Our target is molybdenum cofactor guanylyltransferase from Alcanivoracaceae, an enzyme that attaches a guanine nucleotide to the molybdenum cofactor. What we have here may be one domain of it.

Target sequence: MSHYTLIILAGGAGRRMGGADKGLLPWHGQPVVQHLLQRFNDASQHLLVVNRHLAEYRALAAPFGAQVLQDQSEALLGPLAGLQAALSAARCAQCVLLPCDMPRLPATLPRQLCAARLDTADIAVLHDGQRLQPLCMALDSGYWQQNLDSWLNDRDRSVHGWLRDKPIRPVQCNEAARDAFANLNYPDEWTSG

Against it we set a minibinder of 63 residues.

Starting binder sequence: SPRVEAEDVTEEQLEEMVEFGRRLLREFGEDPDDFSLHAYRRGDRIYADLKSEERRVTLIRIL

Computed backbone of the complex, before any changes:
């Protein structure tokens, strides 16, 4: 079994949730980010990238030995800045990035993404059958850290835009659950299902 | 000339990889008609190499 660093992006405002911190929103009685930490507890390192509520996240993270990183530029640079910060803190060469708002991701997904990479430069990216999920990826920490530092001085700071010219490997997984890759979208989507 | 090749995959599996490729190429603003596709199985994974004169992408479907 390869070792990997799990990176969870828990920052960003839940605009449909009144600006609430998405990672702290309750799902089945506990914060959504806690479900992910429980599901992916086989990672060698857990990094939570946040922009606020550090004390709350550190309390949540402590039972899992997870490290909380503050993304100083998230408001201006978005999720690529969070990835940049996490790559510099990663202990493993293999990193898996996941968003905090997909609580039903299969437990097998991080290792499946890692196994889809053949070369150091490969970036494995989940494809959910309809579209790429660019915040669900596996990549090499050392190889991409310098490229990402350079890219963040560019106008197009979207993850999709960054990936356009990279050696990606889109991955579809055999998935029994029809909502495995659904985002939480409170309150409308949560209450209907 | 054939733009789609298959090795050791069923017709249904090939159709799935073609659809996967078409959706991906549209996401990147590429014309699917500029690409060839070669699908092949290795164990419990189906691969498809999408190639044009300027770009190559390998798709993976885990069974």
């Amino acid at each position: 079994m390869s070792h990997y660093t799990l990176i969870i992006l828990a920052g960003g405002a839940g605009r449909r949730m009144g600006g609430a911190d998405k990672g702290l929103l309750p799902w089945h009685g506990q914060p959504v980010v806690q479900h992910l930490l429980q599901r992916f507890n086989d990672a060698s390192q857990h990094l939570l990238v946040v922009n606020r509520h550090l004390a709350e996240y550190r309390a949540l993270a402590a039972p899992f030995g997870a490290q909380v990183l503050q993304d100083q530029s998230e408001a201006l640079l978005g999720p690529l800045a969070g990835l940049q910060a996490a790559l510099s803190a990663a202990r493993c060469a293999q990193c898996v990035l996941l968003p905090c708002d997909m609580p039903r991701l299969p437990a097998t997904l991080p290792r499946q993404l890692c196994a889809a990479r053949l070369d150091t430069a490969d970036i494995a990216v989940l494809h959910d059958g309809q579209r790429l999920q660019p915040l669900c990826m596996a990549l090499d920490s050392g190889y991409w850290q310098q490229n990402l530092d350079s890219w963040l001085n560019d106008r197009d700071r979207s993850v999709h835009g960054w990936l356009r010219d990279k050696p990606i490997r889109p991955v579809q997984c055999n998935e029994a659950a029809r909502d495995a890759f659904a985002n939480l979208n409170y309150p409308d989507e949560w209450t209907s299902g | 000339s054939p733009r789609v090749e298959a090795e050791d995959v069923t017709e249904e599996q090939l159709e799935e990889m073609v659809e996967f490729g078409r959706r991906l190429l549209r996401e990147f603003g590429e014309d699917p008609d500029d690409f060839s596709l070669h699908a092949y199985r290795r164990g419990d994974r189906i691969y498809a190499d999408l190639k044009s004169e300027e770009r190559r992408v390998t798709l993976i479907r885990i069974l």

The structures are models, and every effect on binding I mention is a prediction read from them, not a measurement. To keep the chains apart: binder residues run from 1 to 63, and every target residue I name is numbered above 100.

The starting design sits on the target with two elements, its first helix and its fourth strand. On the helix, F20 rests against the target's H127, P170, V171 and Q172, while F28 lies among L132, H160, R164 and I168. Between them, L24 touches L132 and P170, R23 hydrogen-bonds to Q130, and E27 bonds to H127 and to the backbone of L132. The strand pairs backbone to backbone with the target: I60 with P170 and Q172, I62 with Q172 and N174. Side chains from V57, T58, L59, I60 and I62 add packing. At the edges, R45 bonds to the backbone of A115, R55 to the backbone of R164, and R61 to Q172. This is our first working design.

The first candidate carries T to V at position 58, on strand 4, where the threonine lies against the target's R169. In this variant, the binder's hold on the target is predicted to be much weaker. The valine still touches R169, but F20, over on the helix, no longer reaches V171. Valine gives up threonine's hydroxyl, yet the local contact survives, so the contacts explain little of so large a drop. The working design stays as it is.

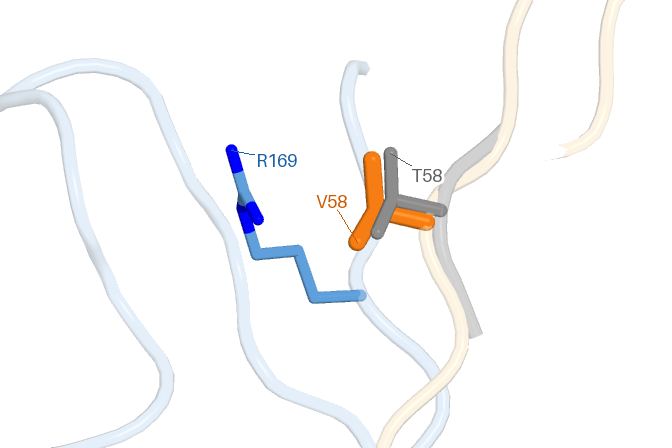
T to V at position 58, with the old side chain in gray, the new one in orange and the target's R169 in blue. Here and below, any dashes link polar atoms that lie close in one sampled model; some don't hold up in repeat predictions, and the text doesn't count them.

Next, two replacements on the helix together: F to H at position 20 and F to L at position 28. These are the two phenylalanines we have just met, one near the target's P170 and V171, the other among L132, H160, R164 and I168. With both changed, the interaction is badly undermined, according to the model. Neither new side chain gets a dependable placement. Histidine is more polar than phenylalanine and leucine is smaller and not aromatic, so a loss of greasy contact is a fair inference, though the pair can't be separated here. We keep the working design.

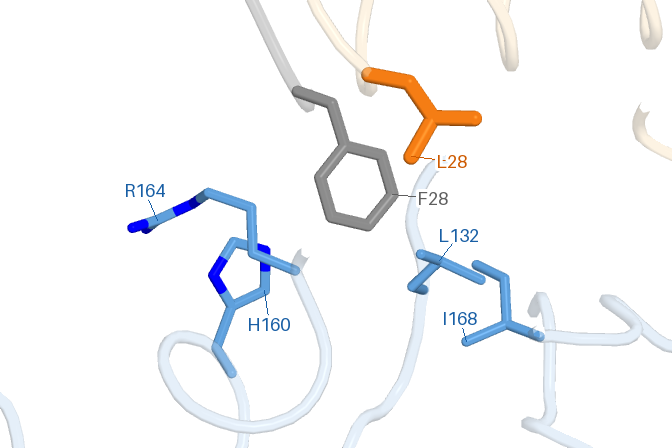
F to L at position 28, shown with the target's L132, H160, R164 and I168.

The following candidate pairs F to L at position 20 with I to T at position 60. I60 sits mid-strand, its side chain on the target's A116 and R169 and its backbone paired with P170 and Q172. Predicted binding is what we examine, and the result is a large loss relative to the working design. T60 keeps the backbone pairing but drops the side-chain packing. L20 now meets only G129 and Q172. R23 also loses its bond to Q130, and F28 lets go of H160 and R164. Both replacements shrink a greasy side chain, which probably costs contact, but neither can be blamed alone. The working design is unchanged.

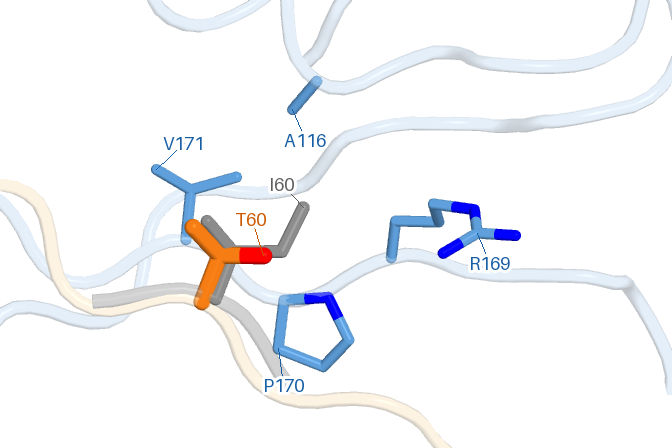
I to T at position 60, shown with the target's A116, R169, P170 and V171.

Now E to L at position 30, in the loop just after the helix. The glutamate has no lasting contact with the target. In this variant, the binder's hold on the target is predicted to be stronger, a plain improvement. The leucine has no lasting contact either, so nothing at the interface explains the gain. An effect within the binder itself is possible, but that is a guess. L30 is carried forward, and the working design now includes it.

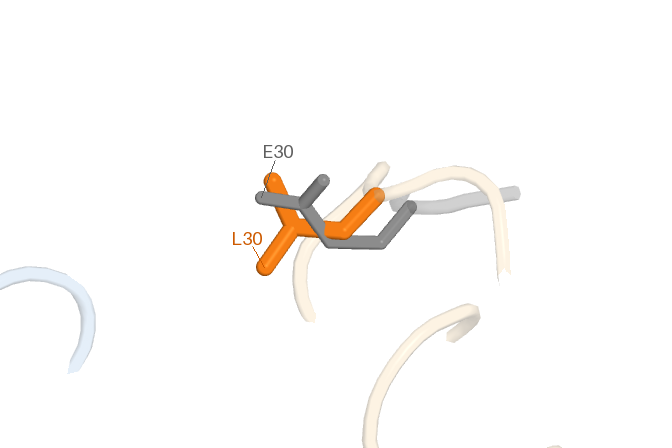
E to L at position 30, where no target residue is close enough to be drawn.

With L30 in place, we try E to R at position 19, on the helix beside F20. The glutamate makes no steady contact with the target. With this charge reversal, the interaction is predicted to be more or less undisturbed. R19 finds no steady partner, which fits a small effect. Nearby, contacts shuffle: R23 gains a bond to the backbone of the target's G129 but stops packing on Q130, and L24 leaves L132. The replacement is not kept.

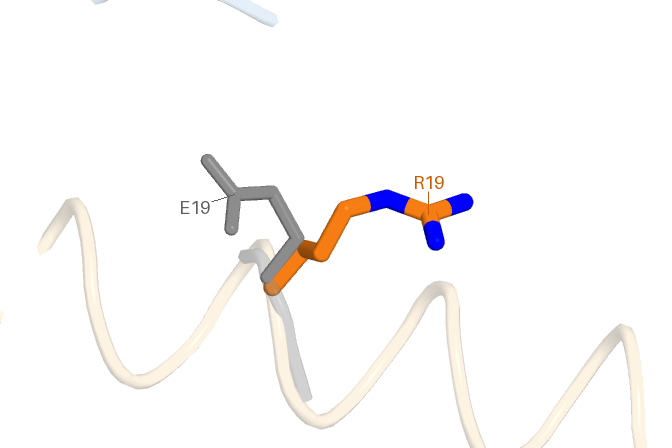
E to R at position 19, where no target residue is close enough to be drawn.

Another helix pair: E to V at position 27 and F to E at position 28. E27 bonds to the target's H127 and to the backbone of L132, and packs on R131 and L132. F28 sits among L132, H160, L163, R164 and I168. We look again at predicted binding, and the result is a large loss against the working design. The model finds no trustworthy position for either new side chain. Valine can't replace glutamate's hydrogen bonds, and E28 puts a charge beside greasy L132 and I168; either could contribute. Neither replacement is adopted.

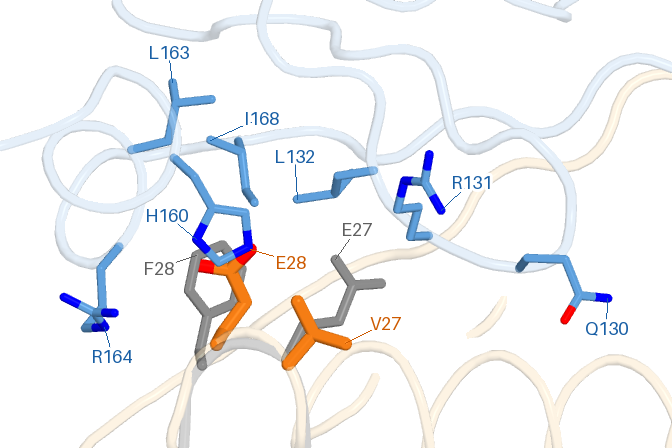
E to V at position 27 and F to E at position 28, laid onto the earlier design's pose, with the target's Q130, R131, L132, H160, L163, R164 and I168.

We turn to R23, which hydrogen-bonds to the target's Q130 and packs against it. The replacement is R to W at position 23. In this variant, the binder's hold on the target is predicted to be far weaker. W23 has no reliable placement. A large, mostly greasy ring system in place of a flexible charged chain is plausibly a poor match for polar Q130. The arginine remains.

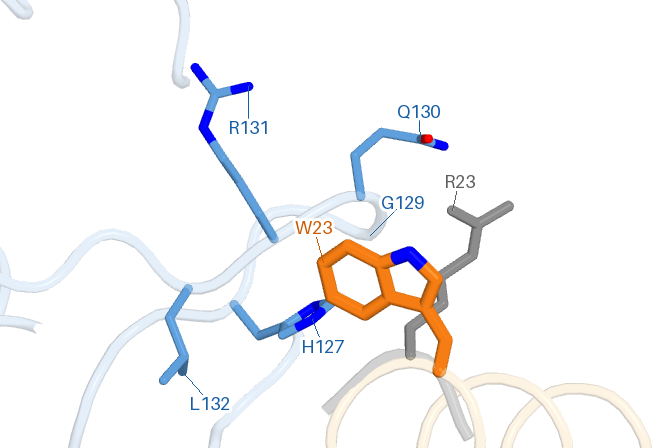
R to W at position 23, laid onto the earlier design's pose, with the target's H127, G129, Q130, R131 and L132.

Here F to L at position 20 returns, now alongside I to V at position 60. F20 currently packs on the target's H127, P170 and Q172, and I60 on A116 and V171 while its backbone pairs with P170 and Q172. With the two together, the interaction is strongly undermined in the prediction. V60 keeps the pairing and V171 but loses A116. L20 keeps H127 and Q172, adds G129 and loses P170, while R23 gains a bond to the backbone of G129. Both new side chains are smaller, so lost packing is a reasonable inference, again without separating them. We go back to the working design.

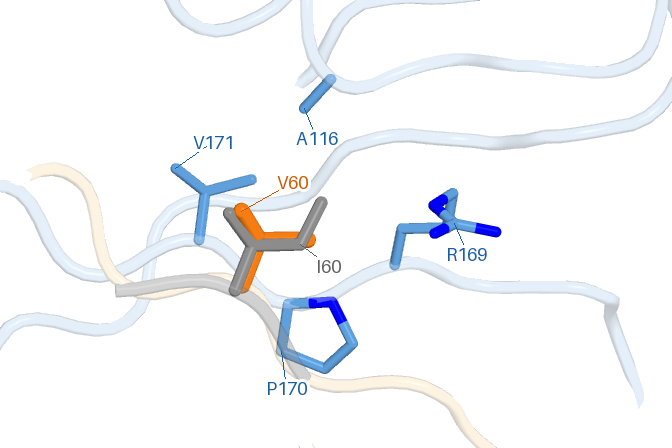
I to V at position 60, shown with the target's A116, R169, P170 and V171.

Back at R23, this candidate has R to H at position 23. The arginine is still bonding to and packing on the target's Q130. Predicted binding is under examination once more, and the result is a loss relative to the working design, plain but not among the largest. H23 only grazes H127, G129 and Q130, and the hydrogen bond is gone. Histidine is shorter than arginine, which may explain the thinner contact; whether that accounts for the loss is less certain. The arginine stays.

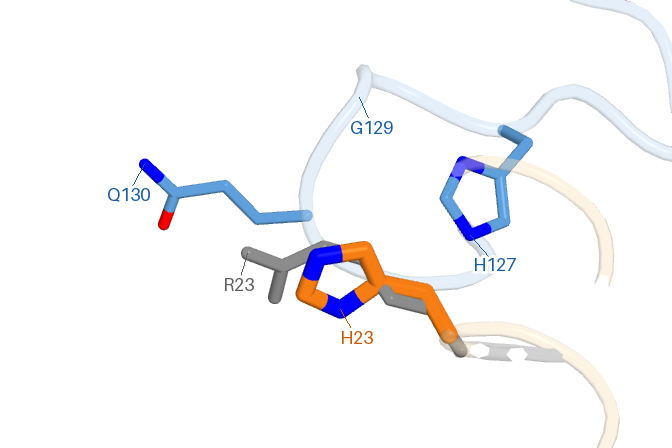
R to H at position 23, shown with the target's H127, G129 and Q130.

Two strand replacements come next: T to K at position 58 and I to Q at position 62. T58 lightly brushes the target's I168, R169 and P170. I62 packs on Q112, V171 and C173, and its backbone pairs with Q172 and N174. In this variant, the binder's hold on the target is predicted to be much weaker. Neither new residue is placed with confidence. Lysine brings a positive charge near R169, and glutamine is more polar than isoleucine beside V171, so both are suspects. Neither is kept.

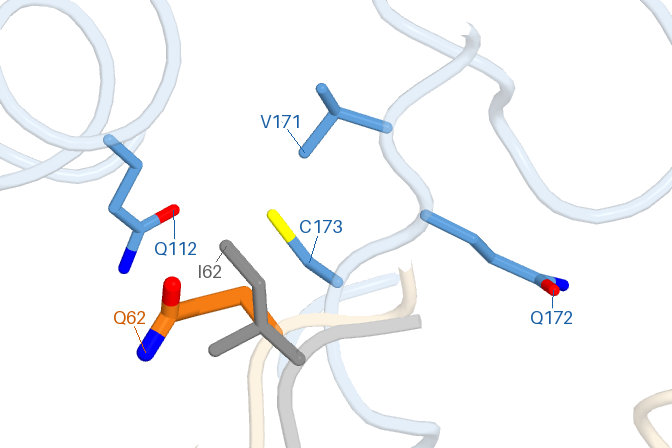
I to Q at position 62, shown with the target's Q112, V171, Q172 and C173.

T to V at position 58 now comes back, this time in a background that has L30. The threonine has only light contact with the target's I168, R169 and P170. Here the interaction is predicted to be about undisturbed. V58 packs on R169, as it did before. The same replacement looked very costly in the starting design, so its effect seems to depend on the rest of the binder, and the contacts don't tell us how. It is not carried forward.

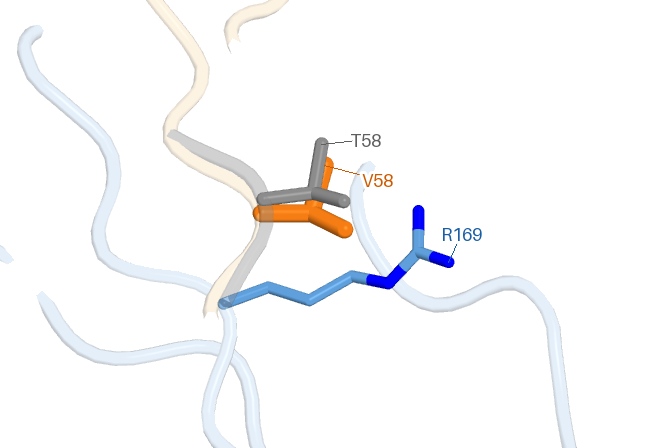
T to V at position 58 in the background with L30, shown with the target's R169.

This candidate combines F to K at position 20 with R to Q at position 55. F20 packs on the target's H127, P170 and Q172, and the side chain of R55, in a loop, bonds to the backbone of R164. On predicted binding, the result is a large loss compared with the working design. Neither K20 nor Q55 settles into a position the model trusts. Lysine swaps an aromatic ring for a charged chain, a likely problem beside P170, but the part played by Q55 is unknown. Both original residues stay.

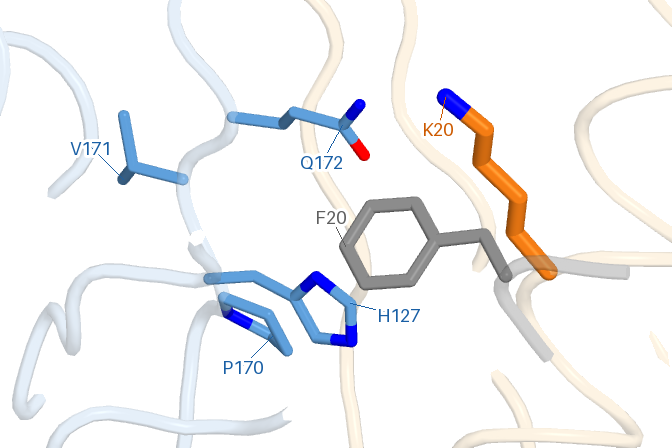
F to K at position 20, shown with the target's H127, P170, V171 and Q172.

Position 20 again, and this time alone: F to M. The phenylalanine has the same three neighbors, the target's H127, P170 and Q172. In this variant, the binder's hold on the target is predicted to be far weaker. M20 keeps only H127. Elsewhere, E27 loses its bond to H127 and R61 its bond to Q172. Methionine is greasy but not aromatic, so greasiness alone does not seem to be enough here. F20 remains.

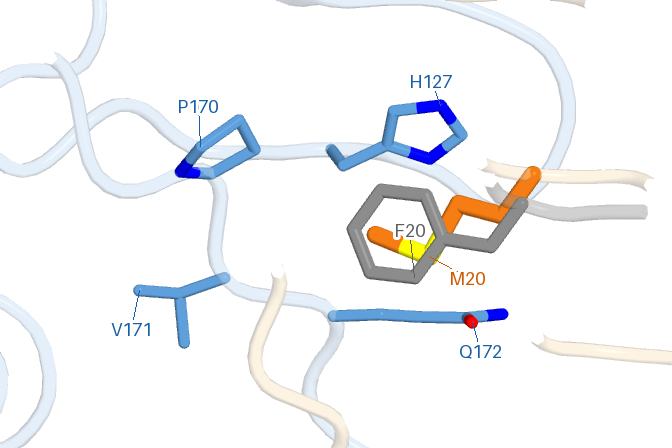
F to M at position 20, shown with the target's H127, P170, V171 and Q172.

Back on strand 4, we take V to I at position 57 with R to K at position 61. V57 packs on the target's P170, and R61 hydrogen-bonds to Q172. With both in place, the interaction is predicted to be reinforced, a plain gain. I57 still packs on P170. K61 merely skims Q172, without the bond, and R23 no longer packs on Q130. Isoleucine is slightly larger than valine and may cover P170 better, but the two replacements arrive together, so the credit can't be assigned. Both are carried forward, joining L30 in the working design.

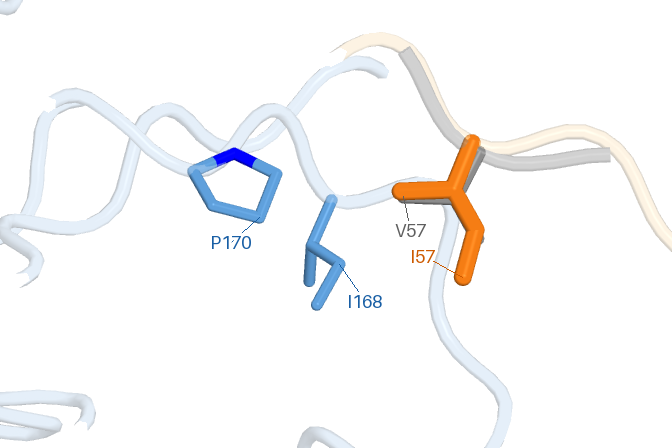
V to I at position 57, shown with the target's I168 and P170.

From there, I to R at position 57. The isoleucine we have just taken on lies against the target's P170. Predicted binding is tested, and the result is a large loss relative to the working design. R57 has no dependable placement. A charged chain replaces a greasy one at a proline, with the target's own R164 and K166 in the neighborhood, so both polarity and charge repulsion are plausible reasons. I57 is retained.

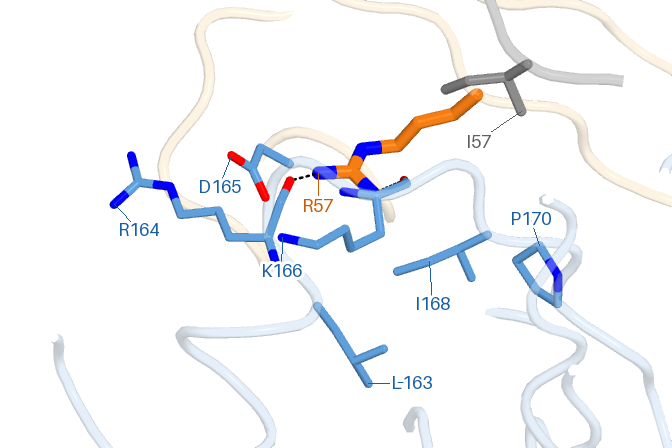
I to R at position 57, shown with the target's L163, R164, D165, K166, I168 and P170.

A gentler strand pair follows: L to I at position 59 and I to V at position 62. L59 packs on the target's P170. I62 packs on Q112, V171 and C173 and pairs through its backbone with Q172 and N174. In this variant, the binder's hold on the target is predicted to be about unchanged. I59 still packs on P170. V62 keeps the backbone pairing but loses the side-chain packing. All the side chains stay greasy, which may be why the pair is tolerated. It brings no gain, so the working design stands.

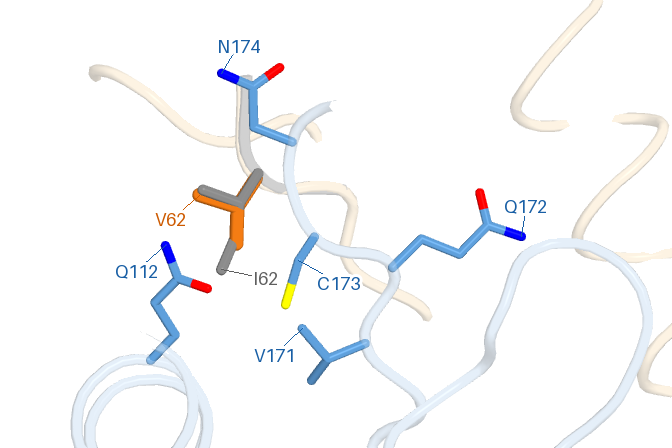
I to V at position 62, shown with the target's Q112, V171, Q172, C173 and N174.

Position 23 once more, with R to N. In the current background the arginine keeps its hydrogen bond to the target's Q130 but no longer packs there. With asparagine, the interaction is predicted to be roughly undisturbed. N23 has no steady contact at all, so the bond to Q130 appears dispensable in this background. That also makes its loss a poor explanation, by itself, for the weaker histidine variant. The arginine is kept.

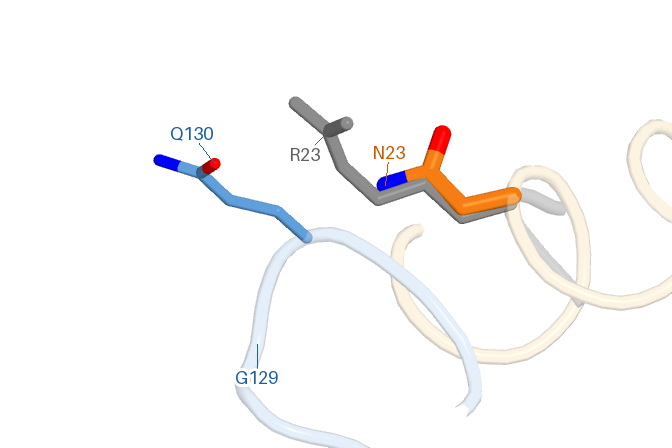
R to N at position 23, shown with the target's G129 and Q130.

Now F to A at position 28, on its own. The phenylalanine packs on the target's L132, H160, R164 and I168. We examine predicted binding, and the result is a large loss against the working design. A28 has no steady contact. E27 loses its bond to H127 and its packing on L132, and R55 loses its bond to the backbone of R164, while R23 regains packing on Q130. Alanine is far smaller than phenylalanine, so the likely reason is the loss of the ring's contacts. F28 stays.

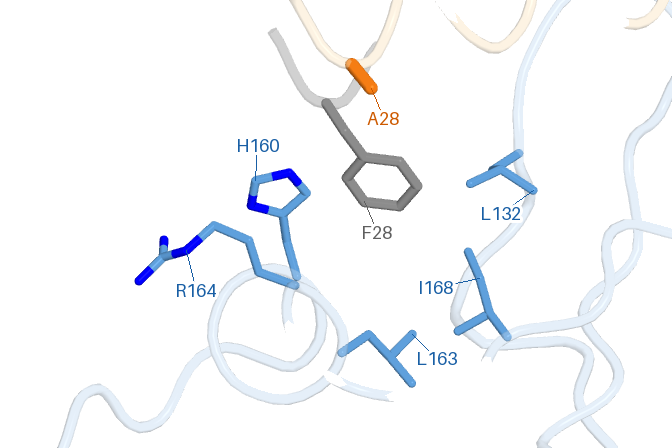
F to A at position 28, shown with the target's L132, H160, L163, R164 and I168.

That closes the series, and the working design is the best we have. It differs from the start by L30, I57 and K61, and its predicted binding is far better than the starting design's. The model is confident of its interface, though whether it binds in reality is unknown.

Best binder sequence: SPRVEAEDVTEEQLEEMVEFGRRLLREFGLDPDDFSLHAYRRGDRIYADLKSEERRITLIKIL

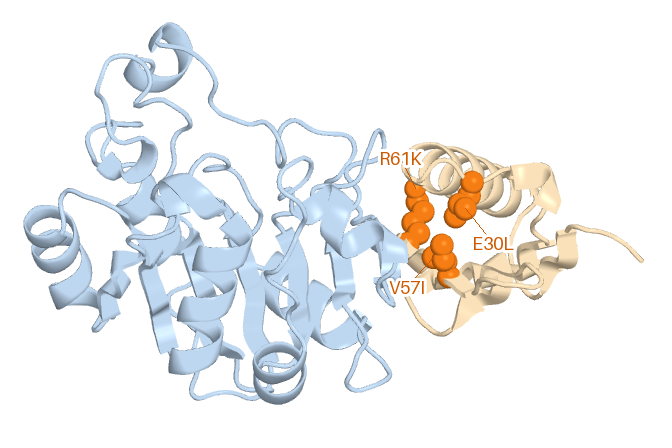
The whole complex, target in pale blue and binder in pale orange, with the side chains that differ from the start as orange spheres.

So what does this target want from a binder? The predictions favor, above all, two phenylalanines on the helix. At position 20, beside the target's H127, P170 and Q172, methionine alone is very costly, and leucine, histidine and lysine each appear in failing pairs. At position 28, among L132, H160, R164 and I168, alanine alone is very costly, and leucine and glutamate fail in company. Large aromatic side chains look right at both.

On the strand, the predictions favor a greasy side chain at position 57, against P170. Arginine there is a clear thing to avoid, while the step from valine to isoleucine is promising but tied to K61. Position 62 seems to accept isoleucine or valine; glutamine is doubtful, having been tried only with K58. Isoleucine is the safer choice at 60, since threonine and valine were tried only beside L20. Position 58 tolerates valine in one background and not in another.

Around Q130, position 23 can be arginine or, in the later background, asparagine; tryptophan is best avoided, and histidine is weaker. Keeping E27 and R55, with their hydrogen bonds to the target, is prudent, though neither has been tested alone. And L30 is a reminder that a replacement can improve the prediction without touching the target at all.